# Substitutions in an antibody Fv modelled against HPr

The target is HPr, the small phosphocarrier protein of the bacterial sugar phosphotransferase system.

Target sequence: MKSFDYVIKDPVGMHARPAAVLAKLVKESMTDVIITANGKSVDASQLMLVMGMGIKMGTKINVTIEGAKEEEAEEKLKEFFESRL

Starting Fv: VH: EVQLQESGPSLVKPSQTLSLTCSVTGDSTTLAMVSWIRKFPGNKLEYMGYIFHDGITYYHPSLKSRISITRDTSKNQYYLQLNSVTTEDTATYYCASGPGTVWGAGTTVTVSS VL: DIVLTQSPATLSVTPGDSVSLSCRASQSISDDLHWYQQKSHESPRLLIKYASMSMSGIPSRFSGSGSGTDFTLSINSVETEDFGMYFCQQTNQRPFTFGGGTKLEIK

Modelled complex:
């Protein structure tokens, strides 16, 4: 199981476009990915659940990744957050 | 390399509480998500609920008033408690990693007088 | 709740035949559809995740297709070890639901 924290830098926050890209990345990774933010935890493959978390600029999130390819998935997810959010 | 195994009673009387244990072995890491699923006579599958690594749970609405899913991270064990059972709760019970990635062997529970 | 309707309920085939199993959702579930195999006296085995993504170690004769409401599991050249039950599952919204299953049996 891999885990990292990230503080959202995008001024609009986790809006529909990056949430959809995230859901696609999570599905393609074939790992279980859980996002924790604002006292809520959801399966990151679920676009509507992620959108309901209230993630905005300055929100600290936790990303937890578990599966056979969790190391590769962690690197791709870190790159996604750093480049898009 | 993750293995799950259910254990508990095979027979429970109506109105009692069904308690099952899921033991996880093979990989020493904590699972991100564990699900409980049951299969009724006649091959009908029902997703009962899940627990995340941080303890956050979700329960099927039809079970919410009588189900509890918990864990002991020090033992790599996950627990299902179903209160006030009836004969309609007769099923094979499974735990699984994720929403159904790896399944346990299953345990058959009969609810009968 | 999202209803998944699997058809046919029973499919009788000879080894070597190619077959298609259908799963239809009562509303769009995007690609959040997964296929399981359950042989006699075994627990379910995840074959296909997200409509078309094969799990590691699954024989290449298994493939999945579809999106939205109509999904297909295809088995090219059925082998004797393939006989058993096949279930679809959706994870688009909670509660997660399963189809009623298709029994693949020897003719």
């Amino acid at each position: 199981m891999k885990s990292f924290d990230y503080v959202i830098k995008d001024p609009v926050g986790m809006h529909a476009r990056p949430a959809a890209v995230l859901a696609k990345l999570v599905k393609e990774s074939m790992t279980d990915v859980i996002i924790t933010a604002n006292g809520k935890s959801v399966d990151a493959s679920q676009l509507m659940l992620v959108m309901g978390m209230g993630i905005k600029m300055g929100t600290k999130i936790n990303v937890t990744i578990e599966g056979a390819k969790e190391e590769e998935a962690e690197e791709k997810l870190k790159e996604f957050f750093e480049s898009r959010l | 390399e993750v293995q799950l195994q259910e254990s508990g009673p095979s027979l429970v009387k109506p109105s009692q509480t069904l308690s099952l244990t899921c033991s996880v072995t093979g990989d020493s890491t904590t699972l991100a998500m564990v699900s409980w699923i049951r299969k009724f006579p006649g091959n009908k599958l029902e997703y009962m609920g899940y627990i995340f690594h941080d303890g956050i749970t979700y329960y099927h609405p039809s079970l919410k008033s009588r189900i509890s899913i918990t864990r002991d991270t020090s033992k790599n064990q996950y627990y299902l408690q179903l209160n006030s059972v009836t004969t309609e709760d007769t099923a094979t019970y499974y735990c699984a990693s994720g929403p159904g990635t790896v399944w346990g062997a299953g345990t058959t529970v009969t609810v009968s007088s | 709740d999202i209803v998944l309707t699997q058809s046919p309920a029973t499919l009788s085939v000879t080894p070597g035949d190619s077959v298609s199993l259908s799963c239809r959702a009562s509303q769009s579930i995007s690609d959040d559809l997964h296929w399981y195999q359950q042989k006699s006296h075994e627990s379910p085995r995840l074959l296909i995740k997200y409509a078309s993504m094969s799990m590691s170690g699954i024989p290449s004769r298994f493939s999945g297709s579809g999106s939205g409401t109509d999904f297909t599991l295809s088995i090219n050249s059925v082998e004797t070890e393939d006989f058993g039950m096949y279930f679809c599952q959706q994870t688009n919204q909670r509660p997660f639901t399963f189809g009623g299953g298709t029994k693949l049996e020897i003719k």

The site spans a strand face (D32, I34, T36, S41, T64, E66), adjoining loops (M1, M30, S45, Q46) and helical residues such as K27 and E70. Target residues have no prefix, antibody residues carry H: or L:, and numbering is sequential along each chain.

All structures and outcomes here come from prediction, not measurement. Each trial modifies the incumbent, the best design so far.

## Trial 1: H:G98M

H:G98, in CDR-H3, only grazes D32. The H:G98M variant is predicted to bind far worse than the incumbent. No reliable pose emerges; plausibly there is no room for methionine beside the aspartate.

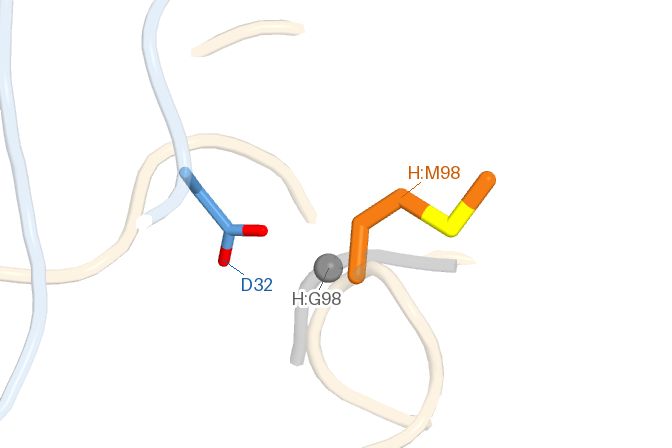
H:G98M overlaid on the incumbent's pose near D32, with the old side chain gray, the new one orange and target residues blue. The close-ups each come from a single predicted structure, whose polar contacts are dashed; only those that persist from model to model count as bonds in the text.

## Trial 2: H:A32V

In CDR-H1, H:A32 makes a backbone hydrogen bond to E66. In the model, H:A32V seems strongly unfavorable to binding. The complex cannot be placed confidently. Valine keeps the backbone groups, so I suspect its branched side chain crowds the approach.

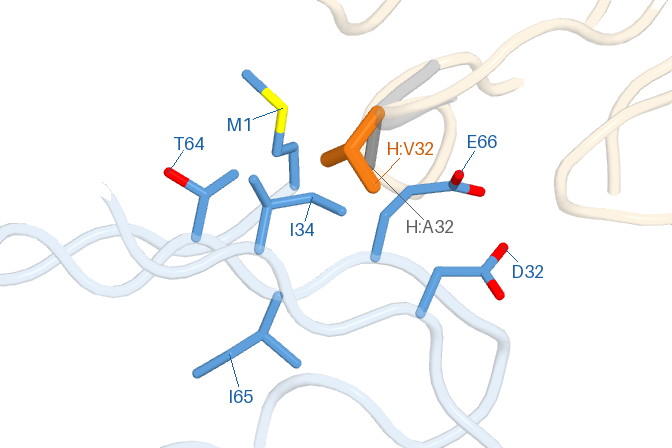
H:A32V overlaid on the incumbent's pose, near I34, T64 and E66.

## Trial 3: H:F52W, H:T101V and L:D31R

H:F52 (CDR-H2) lies against I34, S41 and V42, H:T101 (CDR-H3) brushes D32, and L:D31 (CDR-L1) forms a salt bridge with K27. This variant's predicted binding is much weaker than the incumbent's. There is no dependable pose. Arginine facing K27 could repel, and tryptophan could be too large, but the three effects cannot be separated.

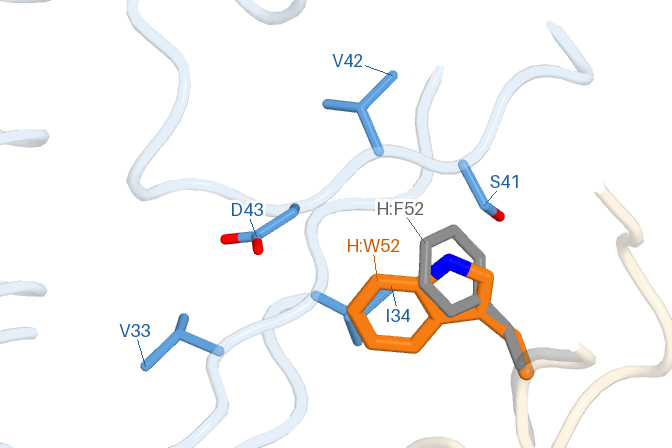
H:F52W overlaid on the incumbent's pose, near I34, S41 and V42.

## Trial 4: H:H53W

H:H53, in CDR-H2, rests on I34 and T64 and hydrogen bonds to T64. In predicted binding, H:H53W greatly underperforms the incumbent. Its placement is uncertain; the larger indole probably cannot reproduce both the fit and the hydrogen bond.

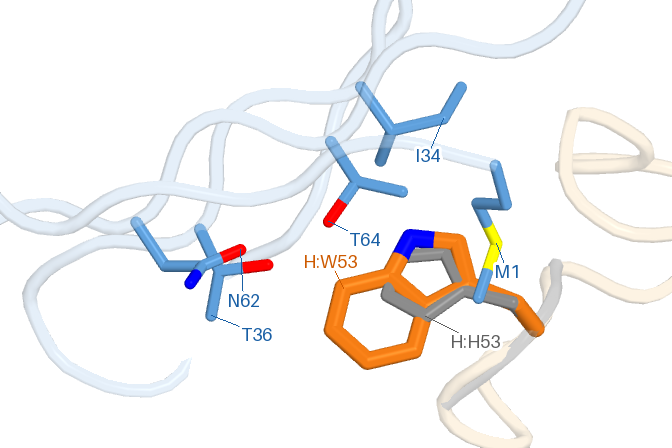
H:H53W overlaid on the incumbent's pose, near I34 and T64.

## Trial 5: L:Y50H

The ring of L:Y50, in CDR-L2, packs against K27. Placed in the incumbent, L:Y50H appears very damaging to modelled binding. No convincing pose is found. A smaller, more polar ring may cover the lysine's aliphatic stem less well.

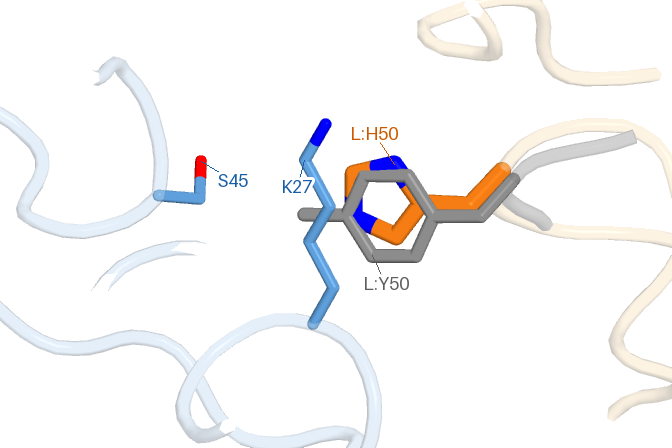
L:Y50H with K27 and S45.

## Trial 6: H:D54N

H:D54, in CDR-H2, hydrogen bonds to S41. Here predicted binding is stronger than the incumbent's, and H:D54N is carried forward.

Asparagine bonds to both S41 and T36, while H:H53 trades its I34 contact for M1. The amide can donate as well as accept hydrogen bonds, and shedding a negative charge probably helps on this rather acidic face.

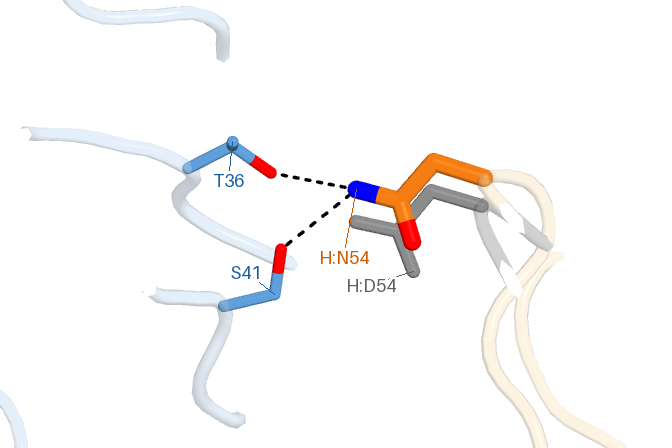
H:D54N with T36 and S41.

## Trial 7: H:T29V, H:F52L and L:M53Q

H:T29 (CDR-H1) has no persistent target contact, H:F52 covers I34, S41 and V42, and L:M53 (CDR-L2) lies across K27, E28 and M30. The triple variant is expected to bind far worse than the incumbent. It has no trustworthy pose. Glutamine might spoil the packing near M30, though no substitution is tested alone.

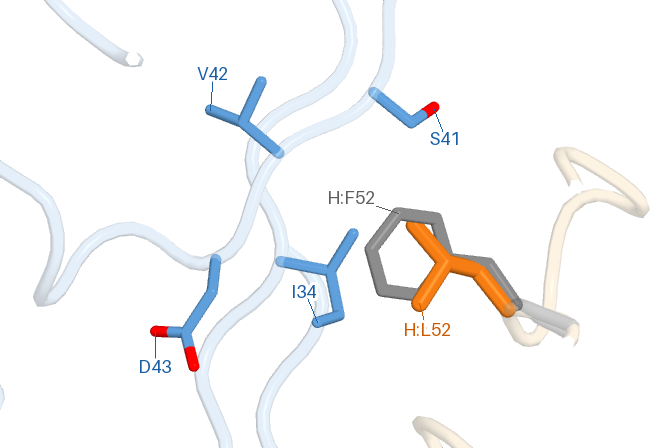
H:F52L overlaid on the incumbent's pose, near I34, S41 and V42.

## Trial 8: H:T29K

H:T29 makes no lasting contact with HPr. It seems that H:T29K is favorable to predicted binding, and it joins the incumbent.

Lysine reaches E70 and forms a salt bridge, which apparently outweighs a lost hydrogen bond between L:Y50 and S45. A long cationic side chain can reach an acid that threonine cannot.

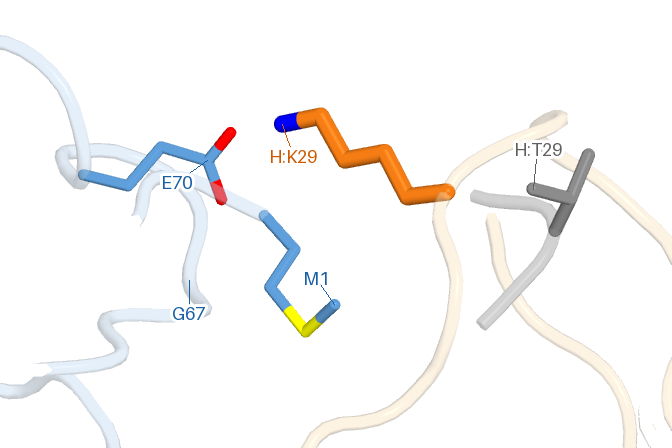
H:T29K with M1, G67 and E70.

## Trial 9: H:T101R

H:T101 makes only glancing contact with D32. With H:T101R, computed binding is stronger than the incumbent's, so the substitution stays.

Arginine forms salt bridges with both D32 and E66, and L:M55 now meets M30. The broad guanidinium group seems well suited to spanning two neighboring carboxylates.

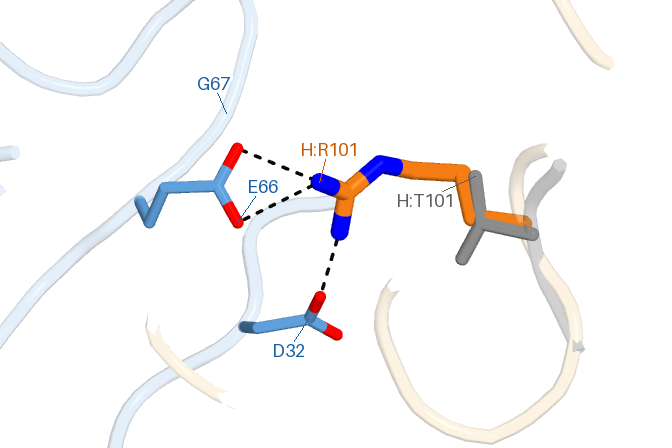
H:T101R with D32, E66 and G67.

## Trial 10: H:L31P, H:F52L and L:I29V

H:L31 (CDR-H1) skims M1 and E66, H:F52 sits on I34, S41 and V42, and L:I29 (CDR-L1) has no regular target contact. This variant is predicted to outperform the incumbent, and all three substitutions are kept.

Proline still skims the same residues, leucine retains only I34, and valine stays clear of HPr. Elsewhere, H:S28 hydrogen bonds to E70, and H:E1 settles on A68, close to the like charge of E66. The H:A32–E66 and H:N54–T36 bonds and the H:I56–S41 packing disappear.

These exchanges do not clearly explain the gain or single out a substitution. Leucine is evidently acceptable here, which suggests its companions caused the trouble in trial 7, although the background differs.

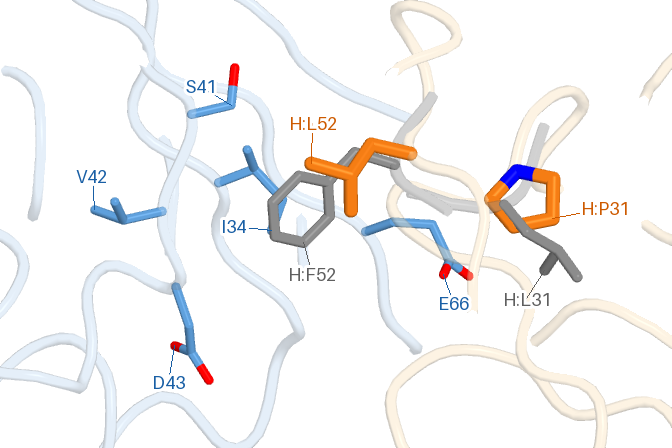
H:F52L and H:L31P with I34, S41, V42 and E66.

## Trial 11: L:D31N

L:D31 is salt-bridged to K27. The L:D31N substitution looks inconsequential for predicted binding, and the incumbent stands. Asparagine hydrogen bonds to K27 instead, perhaps sufficient because L:D32 also pairs with that lysine.

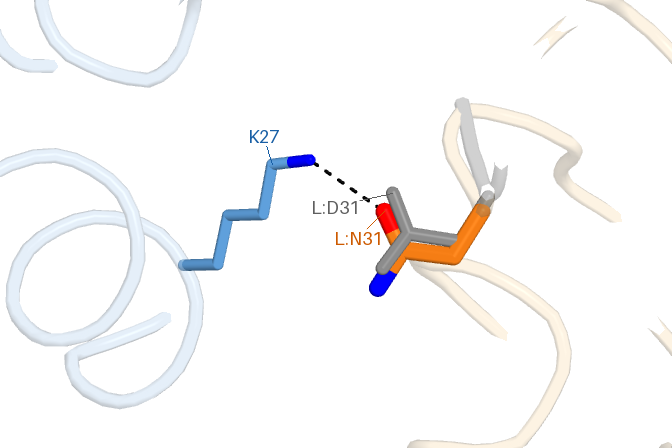
L:D31N with K27.

## Trial 12: H:G98A

In the incumbent, H:G98 now makes a backbone hydrogen bond to D32. Modelled binding of H:G98A is much weaker than the incumbent's.

Alanine presses against D32 without that bond. H:A32 regains E66, but the H:S28–E70 bond and L:K49–M30 packing are lost. Taken with methionine, this suggests that even a methyl group obstructs the backbone's close approach.

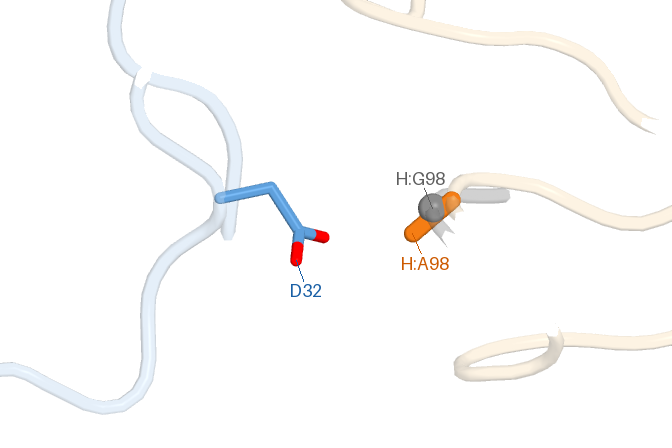
H:G98A with D32.

## Trial 13: H:P99S

H:P99, in CDR-H3, lightly touches D32. The H:P99S variant's predicted binding parallels the incumbent's, and proline stays. Serine makes no consistent contact, so the original touch probably contributes little.

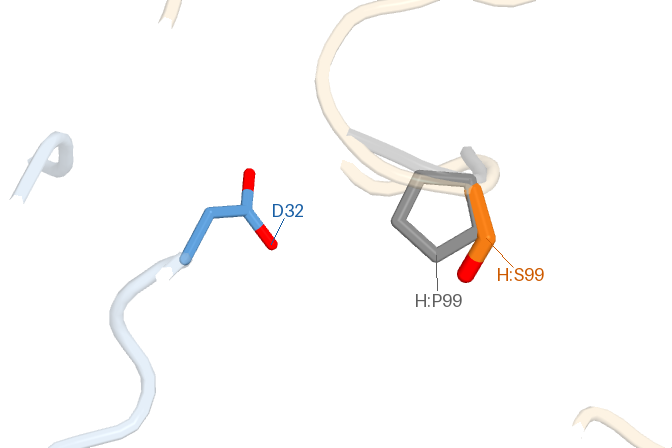
H:P99S with D32.

## Trial 14: L:T91S

L:T91 (CDR-L3), initially bonded to Q46 through the backbone, now only grazes it. In the model, L:T91S seems highly unfavorable to binding.

Serine grazes Q46 too, so local contacts do not explain the drop. The H:G98–D32 and H:S28–E70 bonds vanish while H:A32–E66 returns, hinting that threonine's methyl helps position the loops.

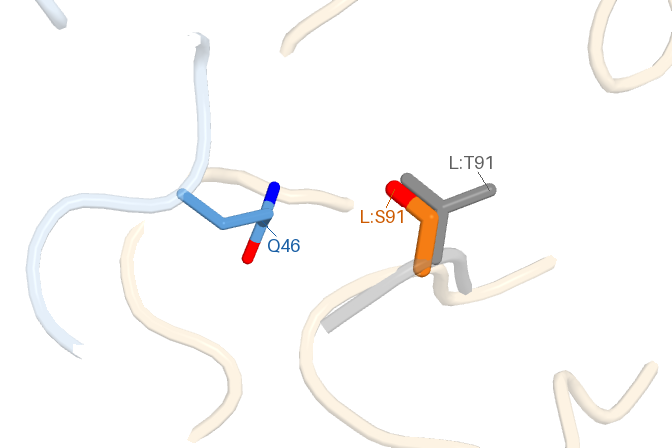
L:T91S with Q46.

## Trial 15: H:R101E

H:R101 bridges D32 and E66, also packing against E66 and bonding to its backbone. With H:R101E, expected binding is far weaker than the incumbent's.

Glutamate loses these interactions and puts a negative charge beside D32. H:E1 and H:S28 lose their contacts with A68 and E70, and gains at H:A32, H:L52 and L:T91 do not compensate. Arginine ahead of threonine, and glutamate well behind arginine, is what charge complementarity would suggest.

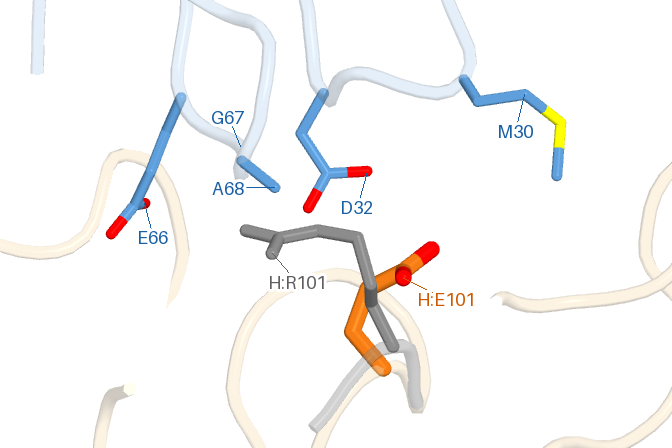
H:R101E with D32 and E66.

## Trial 16: L:Y50M

L:Y50 still lies against K27. The L:Y50M variant is predicted to underperform the incumbent by a wide margin.

Methionine keeps the K27 contact, but L:K49 loses both M30 and its salt bridge to D32, and L:D32 loses its bond to Q46. Small gains appear at H:L52 and L:T91. Since histidine also fares poorly, tyrosine's full ring or hydroxyl may help seat the surrounding light chain.

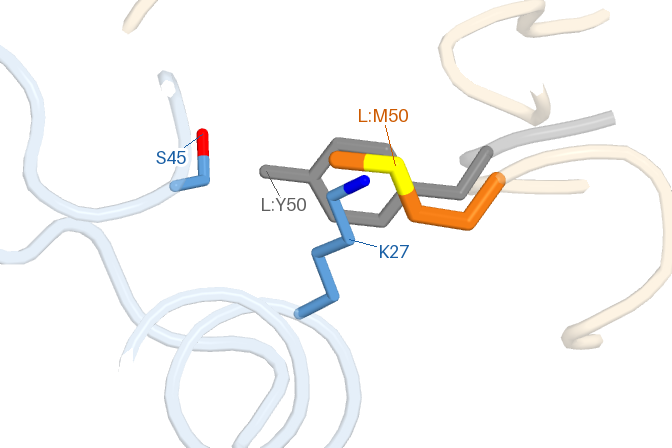
L:Y50M with K27 and S45.

## The resulting design

The best design is that of trial 10, carrying H:T29K, H:L31P, H:F52L, H:D54N, H:T101R and L:I29V. It has a confidently modelled interface and is predicted to bind far better than the starting Fv.

Final Fv: VH: EVQLQESGPSLVKPSQTLSLTCSVTGDSKTPAMVSWIRKFPGNKLEYMGYILHNGITYYHPSLKSRISITRDTSKNQYYLQLNSVTTEDTATYYCASGPGRVWGAGTTVTVSS VL: DIVLTQSPATLSVTPGDSVSLSCRASQSVSDDLHWYQQKSHESPRLLIKYASMSMSGIPSRFSGSGSGTDFTLSINSVETEDFGMYFCQQTNQRPFTFGGGTKLEIK

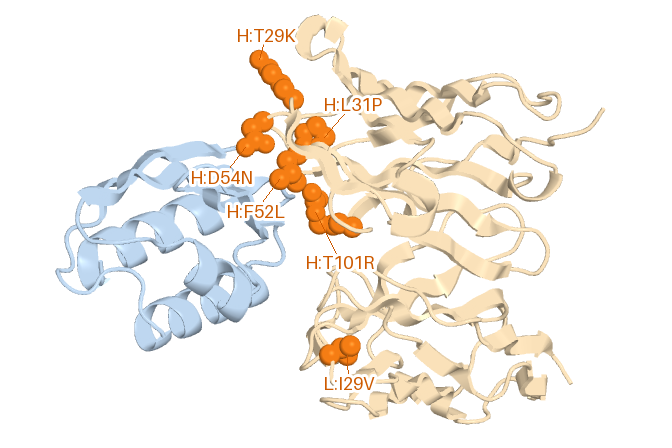
The whole complex, with HPr pale blue, the Fv pale orange and side chains that differ from the start as orange spheres.

## What HPr wants from a binder

The predictions favor positive charge toward the acidic patch. Arginine at H:101 engages D32 and E66, with L:K49 also pairing with D32. Lysine is favored at H:29, although its E70 bridge is not evident in the final model, where H:S28 bonds to that glutamate.

On the strands, they favor a moderate hydrophobe at H:52 over I34, histidine at H:53 for T64, and a neutral amide at H:54 for S41. Around K27, they favor tyrosine at L:50 and hydrogen-bond acceptors nearby, with either aspartate or asparagine at L:31. Methionines at L:53 and L:55 cover M30 in the model, though neither is tested alone.

The predictions argue against any side chain at H:98, added bulk at H:32 or H:53, an acid at H:101, and trimming L:T91 to serine. Sparse contact is a poor guide to tolerance: H:P99 accepts serine, whereas H:G98 and L:T91 are best left as they are.